# Side-chain swaps in an antibody Fv against a Streptomyces anti-anti-sigma factor

The target was an anti-anti-sigma factor from an unclassified Streptomyces, possibly one domain of it.

Target sequence: MALTGDLDYDTCEDLLDRVRRALREHEGTEHLRLDCRELETVDSMGLSTLLQIHRTAGQDGIGFHLDNIGPALRRLLELTGTYEHLHATQKPTAAADTQGR

Starting Fv, with heavy (HC) and light (LC) chains each numbered sequentially: VH: QVQLVQSGAEVKKPGASVKVSCKASGYTFTSNDIGWFRQAPGQGLEWIGDIKPKYGTANYNEIFKGKATMTADTSTNTAYMELSSLRSEDTAVYYCSRYSETKSIDYWGQGTLVTVSS VL: DIQMTQRPDSLSASVGDRVTMSCKSSQSLSKGDDILGFLTWYQQKPGQPPKLLIYWASKRASGVPDRFSGSGSGTDFTFTISSLQPEDIATYYCQNTLTRATTFGQGTKVEIK

This is the structural model for those sequences.
Amino acid sequence: MALTGDLDYDTCEDLLDRVRRALREHEGTEHLRLDCRELETVDSMGLSTLLQIHRTAGQDGIGFHLDNIGPALRRLLELTGTYEHLHATQKPTAAADTQGR
Amino acid sequence: QVQLVQSGAEVKKPGASVKVSCKASGYTFTSNDIGWFRQAPGQGLEWIGDIKPKYGTANYNEIFKGKATMTADTSTNTAYMELSSLRSEDTAVYYCSRYSETKSIDYWGQGTLVTVSS
Amino acid sequence: DIQMTQRPDSLSASVGDRVTMSCKSSQSLSKGDDILGFLTWYQQKPGQPPKLLIYWASKRASGVPDRFSGSGSGTDFTFTISSLQPEDIATYYCQNTLTRATTFGQGTKVEIK
Repeated sequence: MALTGDLDYDTCEDLLDRVRRALREHEGTEHLRLDCRELETVDSMGLSTLLQIHRTAGQDGIGFHLDNIGPALRRLLELTGTYEHLHATQKPTAAADTQGR
Repeated sequence: QVQLVQSGAEVKKPGASVKVSCKASGYTFTSNDIGWFRQAPGQGLEWIGDIKPKYGTANYNEIFKGKATMTADTSTNTAYMELSSLRSEDTAVYYCSRYSETKSIDYWGQGTLVTVSS
Repeated sequence: DIQMTQRPDSLSASVGDRVTMSCKSSQSLSKGDDILGFLTWYQQKPGQPPKLLIYWASKRASGVPDRFSGSGSGTDFTFTISSLQPEDIATYYCQNTLTRATTFGQGTKVEIK
């Protein structure tokens, strides 16, 4: 799903709702992808929202992906030390590990 | 160098209005939100509201709704805050501020003293 | 609104002393996972605007001396000056940055004996 504009206090709840809706409508989804190409600004509230989505996806065994990360979001991820955390999928079953992931 | 330069001190009578300006320089004005705070003499800081210059959209502390009006002029890189129906308890130093991406305030204006006295 | 309470209201210390003050919030200042602490510390000298020192509870802002540090999570936060200097005479404020309706503590005034 594509992210556009700003991710902050004003938009974070809408993103959570969109993600919850998408996961309900596509039960059995193995991966959630957020395309950041059109994402403009991200603040701490926006980052906290991405962390919540990652946690929720992981609890449901869904891989979480941020595609096309721009400089602003990358800098915020680096300042917080969360880049690797957000790109790690929740630990899959042992069978998934043996597939070379 | 990022700077926020505010208009000068004001003395007002109860019931009047005041409009404080905040001219931004040294960064892209539309890239950051502008917050407004006040500090009464000998007291702490109080949030009035914030504005997104990119969209002109403002959000107010509930106690300032109907009293404060925030605007931004992207052609002059200037934010404004107007207070109406001034009372003596509105006497304070008023600050404009720039929100960083961490929602901390990384730059403050120098402050504008507004004195309301009969 | 989240209420922020600082302790003590004021303190006096000698140059070189370790100074510690607390900030307590009425609600947790984390959202979901505790990676981010939505708590900021400022220094304000008389006649000046506040100056950012610490964000995310423990991260020093650019150019801030390493004698200033913050710690804590949830509702309990601590700010420390490891070796008090004469230029550190100021009032120190904590701020909730979790909610849009941001709130400040009442401040801790630091003086030199």

Every structure and binding verdict here is a prediction from a modelled interface, not a measurement.

## HC K52V, HC K103R and LC D33N

We began with three swaps. HC Lys52, in CDR-H2, formed salt bridges with the target's Asp8 and Asp10. HC Lys103, in CDR-H3, paired with target Asp43 and lay against Tyr9, while LC Asp33, in CDR-L1, touched target Leu51.

The variant was predicted to bind far worse than the start, and no reliable pose emerged. Valine cannot pair with acids, a plausible cost, but the blame could not be divided.

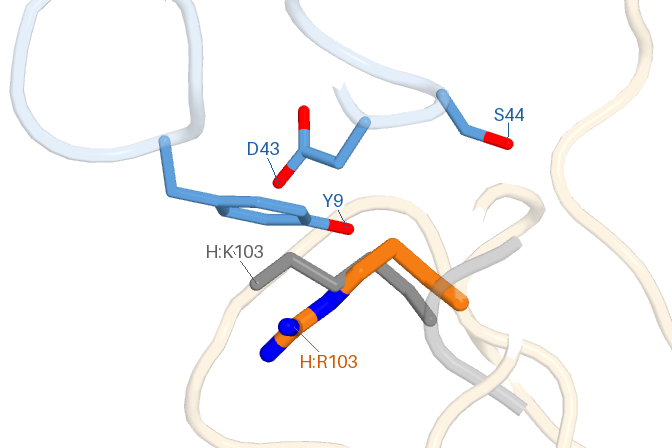
HC K103R is shown near Tyr9, Asp43 and Ser44, with the old side chain gray, the new one orange and target residues blue. Dashes in these pictures mark polar contacts in a single prediction; a bond that most other predictions lack is treated as absent in the text.

## HC S31G

Next came HC Ser31, in CDR-H1, which only grazed the target's Thr41. With glycine there, predicted binding was about the same. HC Gly31 made no lasting contact, so the serine had probably contributed little. The starting design remained the current lead.

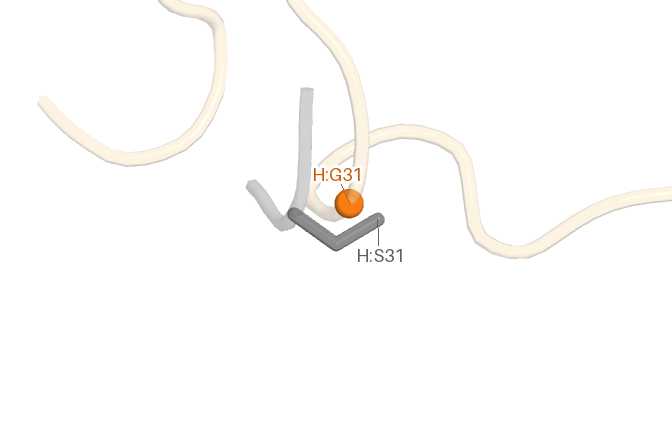
HC S31G is shown, with no target residue close enough to draw.

## HC Y55S, LC I35N and LC R100S

HC Tyr55, in CDR-H2, hydrogen-bonded to target Asp6. LC Ile35, in CDR-L1, rested on target Leu51 and Thr82, and LC Arg100, in CDR-L3, engaged target Tyr9 and Asp10.

With all three swapped, the modelled interface deteriorated sharply, leaving no trustworthy pose. Small polar side chains presumably offered too little reach, hydrophobic surface or charge.

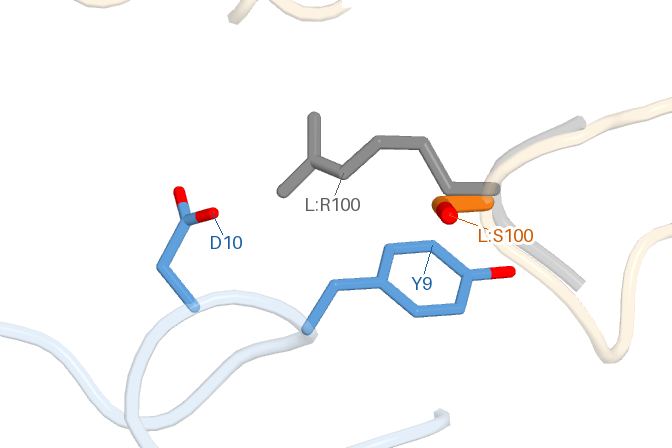
LC R100S is shown near target Tyr9 and Asp10, with the variant laid onto the earlier pose.

## LC T99S

LC Thr99, in CDR-L3, just brushed the target's Tyr9. Serine was expected neither to help nor to hurt. It brushed the same ring, suggesting that the missing methyl group mattered little, and the current lead stayed.

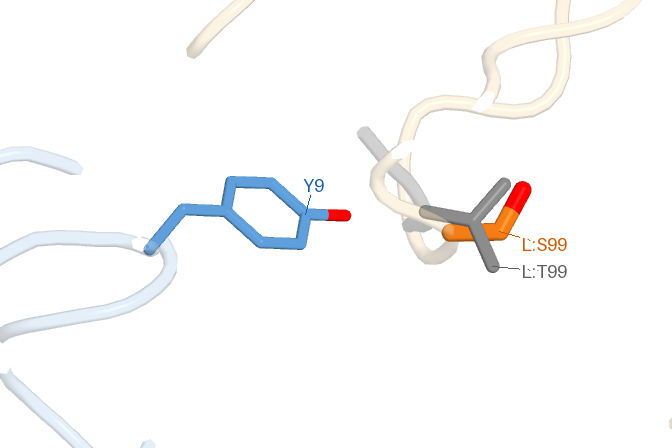
LC T99S is shown beside target Tyr9.

## LC L36H, LC F38M and LC T97I

In CDR-L1, LC Leu36 covered target Leu47, Ser48 and Leu51, and LC Phe38 covered target Ser44, Met45 and Ser48. LC Thr97, in CDR-L3, hydrogen-bonded through its backbone to target Tyr9.

This combination was expected to hurt badly, and it could not be placed with confidence. A polar histidine and a flexible methionine may have fitted that helical surface poorly, though neither was tested alone.

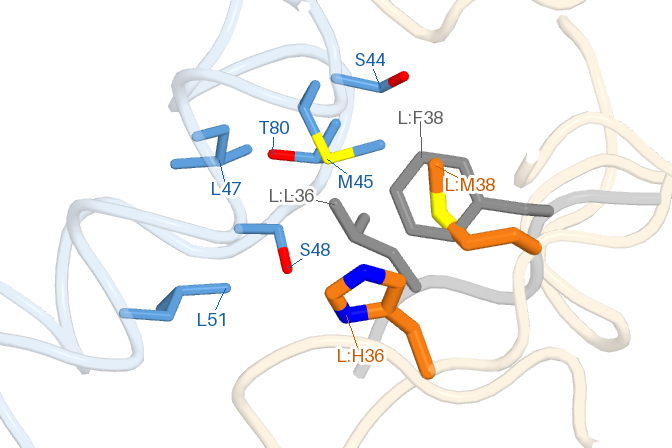
LC L36H and LC F38M are shown with target Ser44, Met45, Leu47, Ser48, Leu51 and Thr80.

## LC R100T

Here only LC Arg100 changed, the residue that lay on target Tyr9 and formed a salt bridge with Asp10. The variant was predicted to bind worse, and its pose was uncertain. Threonine, like the earlier serine, is short and neutral, so the arginine's reach and charge probably mattered.

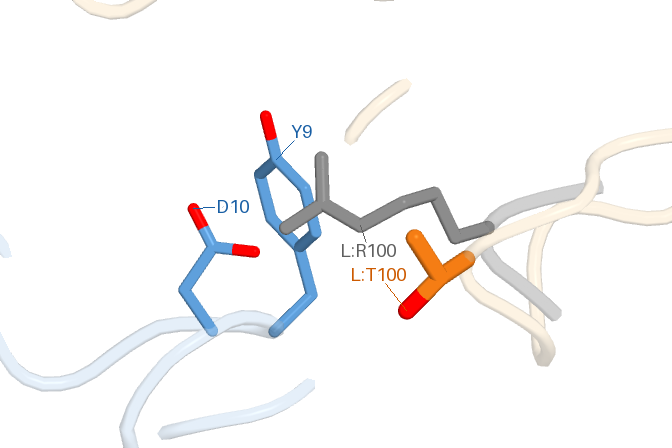
LC R100T is shown near target Tyr9 and Asp10.

## LC L36N, LC F38W and LC T97D

These swaps revisited LC Leu36 and LC Phe38, on the target helix from Ser44 to Leu51, and LC Thr97, whose backbone bonded to target Tyr9.

Again the modelled interface deteriorated severely, with no dependable pose. Asparagine may have been too polar, tryptophan too bulky, or aspartate unwelcome near the target's acidic loop. The variant could not distinguish these possibilities.

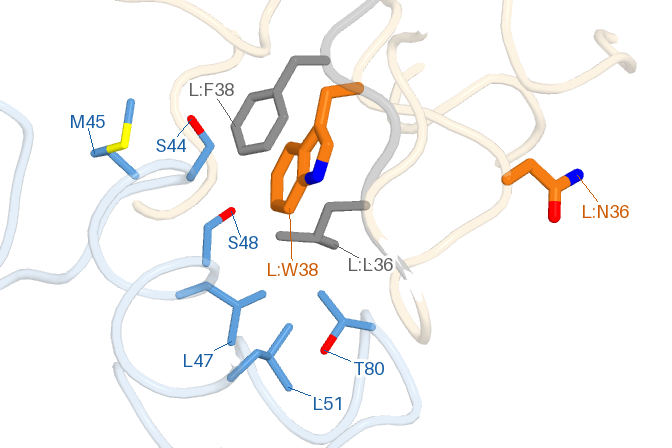
LC F38W and LC L36N are shown with target Ser44, Met45, Leu47, Ser48, Leu51 and Thr80.

## HC Y55P

HC Tyr55, the hydrogen-bond partner of target Asp6, now became proline. This was expected to hurt.

The proline made no steady contact, and its neighbours suffered too. HC Lys52 lost its salt bridge to target Asp10, and HC Lys54 lost those to target Asp6 and Glu40. Removing the ring or constraining the backbone may have shifted CDR-H2.

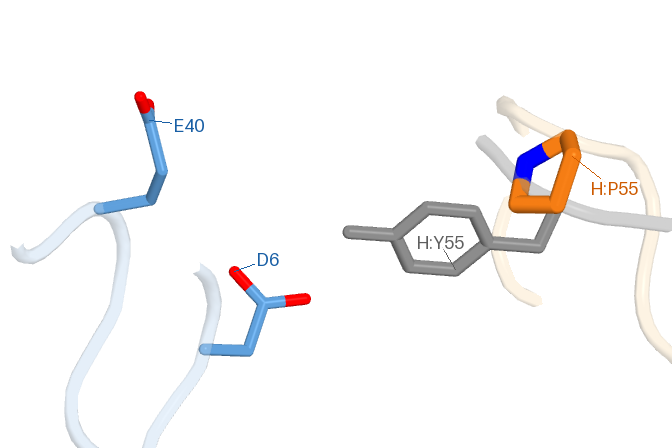
HC Y55P is shown near target Asp6 and Glu40.

## HC E101K, LC D33G and LC F38G

HC Glu101, in CDR-H3, made backbone hydrogen bonds with target Ser44, paired with Arg75 and touched Leu76. LC Asp33 lay on target Leu51, and LC Phe38 on target Ser44, Met45 and Ser48.

The variant was predicted to bind worse. It adopted a different pose, in which none of the new residues held a contact. Reversing a charge beside target Arg75 and stripping away packing could each have contributed.

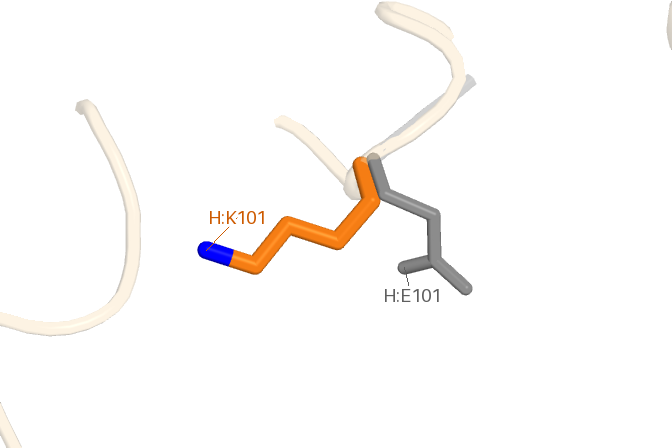
HC E101K is shown with the old binder laid onto the new pose and no target residue close enough to draw.

## LC I35F

LC Ile35, resting on target Leu51 and Thr82, was swapped for phenylalanine. The modelled interface improved, and this variant became the current lead.

The ring kept those contacts and also reached target His85, while the backbone of LC Lys31 gained a hydrogen bond to target Arg55. A broader hydrophobic side chain seemed to cover this patch more fully.

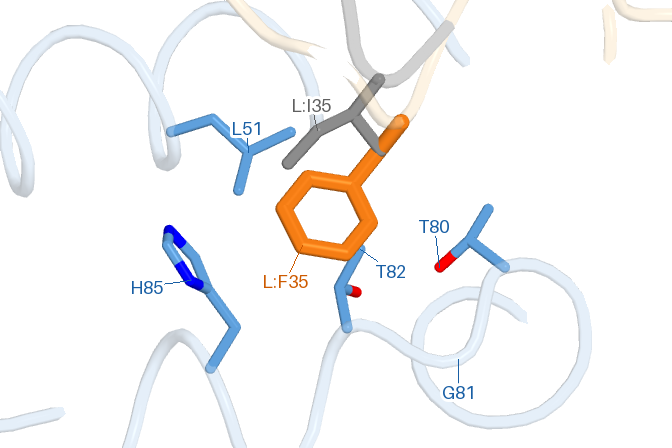
LC I35F is shown with target Leu51, Thr80, Gly81, Thr82 and His85.

## HC Y55W, LC G32R and LC F35L

In the current lead, HC Tyr55 bonded to target Asp6, and the backbone of LC Gly32, in CDR-L1, bonded to target Arg55. LC Phe35 covered target Leu51, Thr82 and His85.

Swapping all three gave far worse predicted binding and no credible pose. The loss of the tyrosine hydroxyl, a new positive charge near target Arg55 and the smaller leucine were all possible causes.

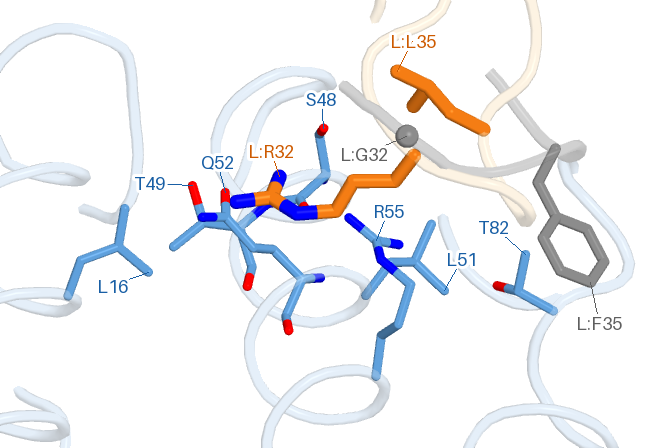
LC G32R and LC F35L are shown near target Leu51, Gln52, Arg55 and Thr82, with the variant laid onto the earlier pose.

## LC G32Y

LC Gly32, with its backbone bond to target Arg55, was then swapped alone for tyrosine. The modelled interface deteriorated.

The ring settled against target Ser48 and Gln52, but the backbones of LC Lys31 and LC Tyr32 no longer bonded to target Arg55. In this setting, the added packing apparently did not repay that loss.

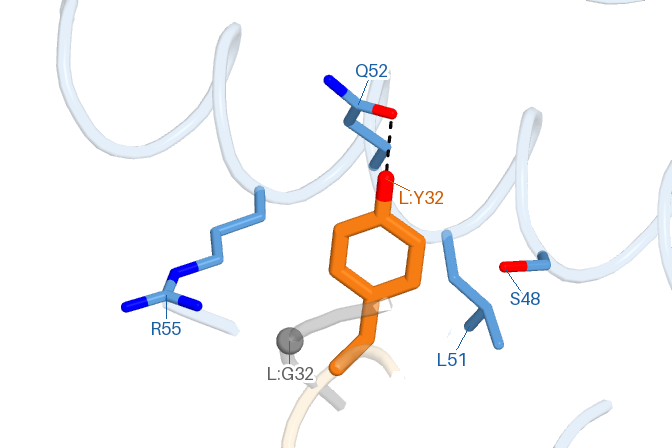
LC G32Y is shown with target Ser48, Leu51, Gln52 and Arg55.

## LC F35I, LC L36N and LC K59W

LC Phe35 lay on target Leu51, Thr82 and His85, and LC Leu36 on target Leu47, Ser48 and Leu51. LC Lys59, in CDR-L2, now only skimmed target Leu79.

Together these swaps were expected to hurt greatly, and no convincing pose was found. The variant undid the helpful phenylalanine and again put a polar group at LC position 36, so the tryptophan's own effect stayed unknown.

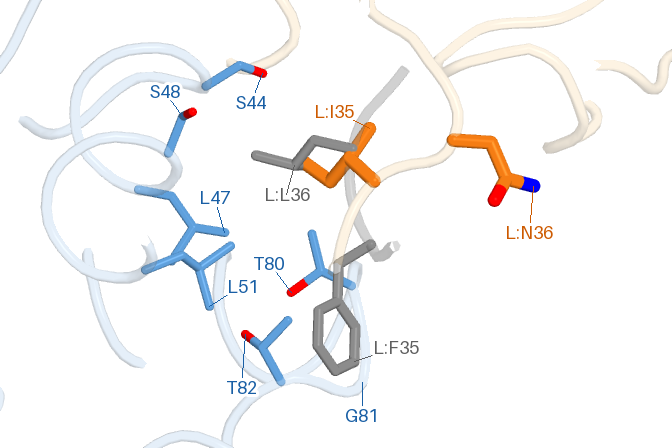
LC F35I and LC L36N are shown near target Leu47, Ser48, Leu51 and Thr82, with the variant laid onto the earlier pose.

## HC E101Q

We returned to HC Glu101, which bonded to target Ser44, paired with Arg75 and touched Leu76. Glutamine left the modelled interface about as good as before, and the current lead stayed.

The salt bridge disappeared, but the amide hydrogen-bonded to the backbone of target Val42 and Ala72, and the other contacts survived. It looked like an even trade.

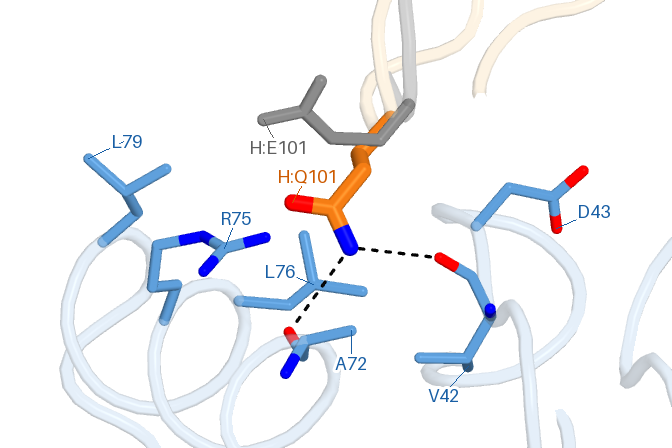
HC E101Q is shown with target Val42, Asp43, Ala72, Arg75, Leu76 and Leu79.

## HC E101Q, HC K103N and LC G32Y

This variant combined two familiar swaps with a new one. HC Glu101 engaged target Ser44, Arg75 and Leu76, and the backbone of LC Gly32 held target Arg55. HC Lys103 lay on target Tyr9 and paired with Asp43.

It was predicted to bind better and became the current lead.

HC Gln101 again bonded to target Val42, Ser44 and Ala72. HC Asn103 stayed on target Tyr9 and replaced the salt bridge with hydrogen bonds to target Asp43 and Ser44. This time LC Tyr32 kept the backbone bond to target Arg55, bonded to Glu13 and nestled against Leu16, Ser48 and Gln52. LC Asp34 picked up target Ser48 and Leu51, although LC Lys31, LC Asp33 and LC Phe35 lost target Arg55, Leu51 and His85, respectively.

Alone, the glutamine had been neutral and the tyrosine unfavorable. The asparagine was never tried alone, so the credit belonged to the combination, which perhaps let the loops seat differently.

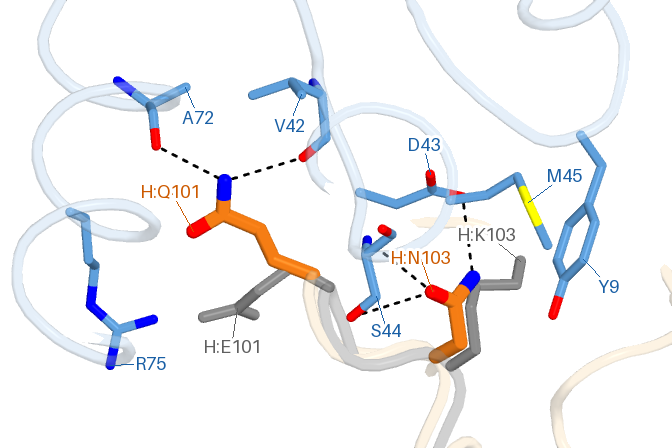
HC E101Q and HC K103N are shown with target Tyr9, Val42, Asp43, Ser44, Ala72 and Arg75.

## HC T102R

Between the new CDR-H3 amides sat HC Thr102, its backbone bonded to target Ser44. With arginine there, the modelled interface deteriorated drastically.

That bond survived, but the new positive charge lay close to target Arg75. HC Gln101 lost target Ala72 and LC Asp34 lost target Ser48 and Leu51, while LC Asp33 and LC Phe35 regained their earlier packing. Charge repulsion was the likeliest cause.

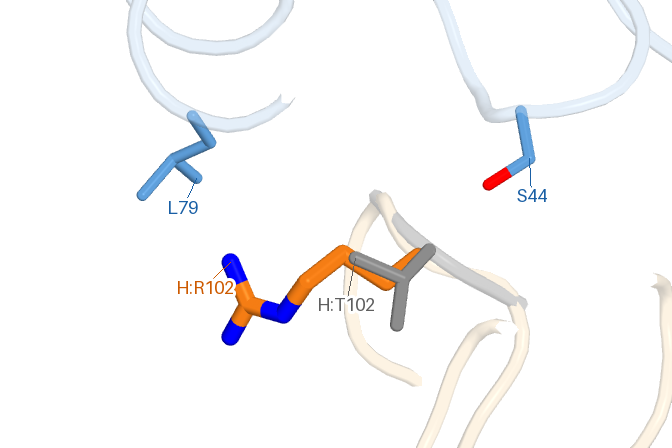
HC T102R is shown near target Ser44 and Leu79.

## LC F35L, LC F38Y and LC R100L

LC Phe35 now covered target Leu51, Thr80 and Thr82, LC Phe38 covered target Ser44 and Met45, and LC Arg100 paired with target Asp10.

The variant was predicted to bind much worse and yielded no reliable pose. Losing the arginine had already hurt on its own, though the smaller leucine at LC position 35 or the added hydroxyl could have contributed.

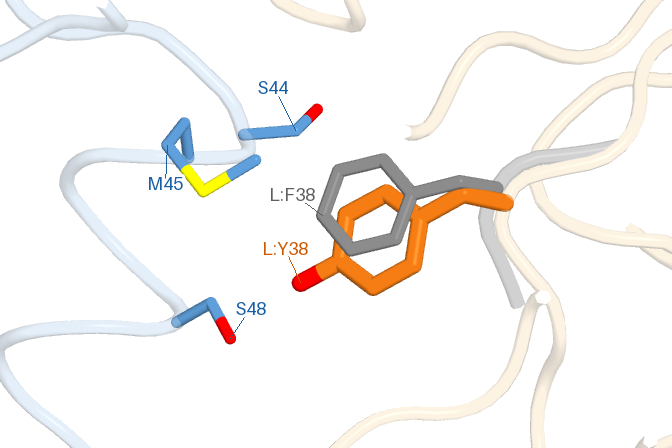
LC F38Y is shown near target Ser44, Met45 and Ser48, with the variant laid onto the earlier pose.

## HC N32D

HC Asn32, in CDR-H1, had no regular contact with the target. Aspartate was expected to make little difference, and the current lead stayed.

The new residue made no lasting contact either. Some CDR-L1 contacts shuffled, with LC Asp33 taking over target Ser48 from LC Asp34, for no evident reason.

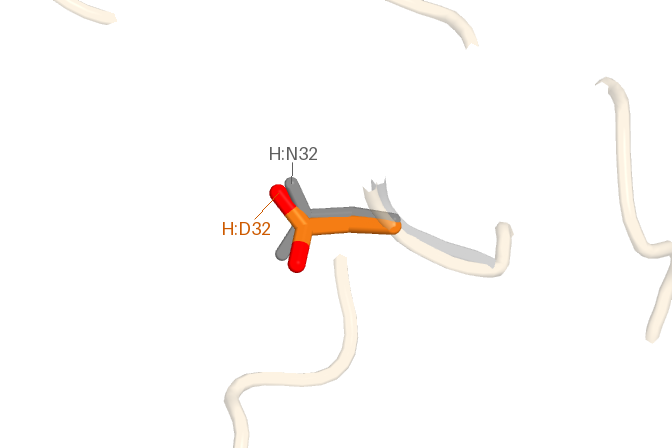
HC N32D is shown, with no target residue close enough to draw.

## The final design and what the predictions favor

The best design carried HC E101Q, HC K103N, LC G32Y and LC I35F. It was predicted to bind far better than the start, with moderate confidence in the modelled interface.

Final sequence: VH: QVQLVQSGAEVKKPGASVKVSCKASGYTFTSNDIGWFRQAPGQGLEWIGDIKPKYGTANYNEIFKGKATMTADTSTNTAYMELSSLRSEDTAVYYCSRYSQTNSIDYWGQGTLVTVSS VL: DIQMTQRPDSLSASVGDRVTMSCKSSQSLSKYDDFLGFLTWYQQKPGQPPKLLIYWASKRASGVPDRFSGSGSGTDFTFTISSLQPEDIATYYCQNTLTRATTFGQGTKVEIK

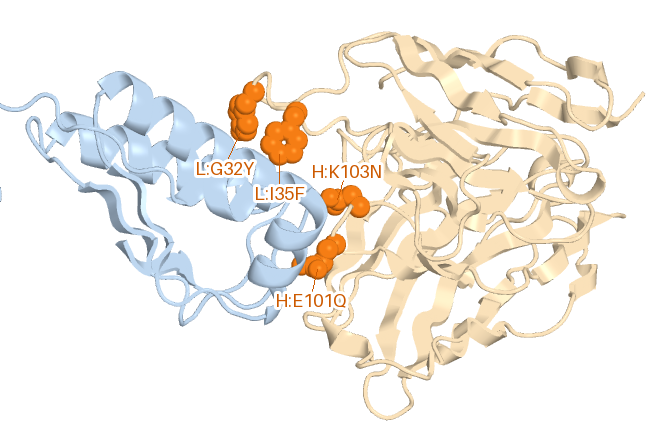
The whole final complex is shown with the target pale blue, the binder pale orange and the side chains that differ from the start as orange spheres.

Against the target's acidic loops, the predictions favored long, positive side chains: HC Lys52 for Asp8 and Asp10, HC Lys54 for Asp6 and Glu40, and LC Arg100 for Asp10. HC Tyr55 added a hydrogen bond to target Asp6.

Around target Asp43 and Ser44, they favored hydrogen bonding from the CDR-H3 backbone and from the amides of HC Gln101 and HC Asn103. The target's helices suited hydrophobic cover from LC Phe35, LC Leu36 and LC Phe38, along with LC Trp56, which lay on target Leu76, Leu79 and Thr80 and was never varied. LC Tyr32 was favored only together with the CDR-H3 swaps.

The clearest things to avoid were a positive charge at HC position 102 near target Arg75, proline at HC position 55, and a short neutral residue in place of LC Arg100. Polar swaps at LC position 36 also fared badly in the predictions, though always alongside other changes.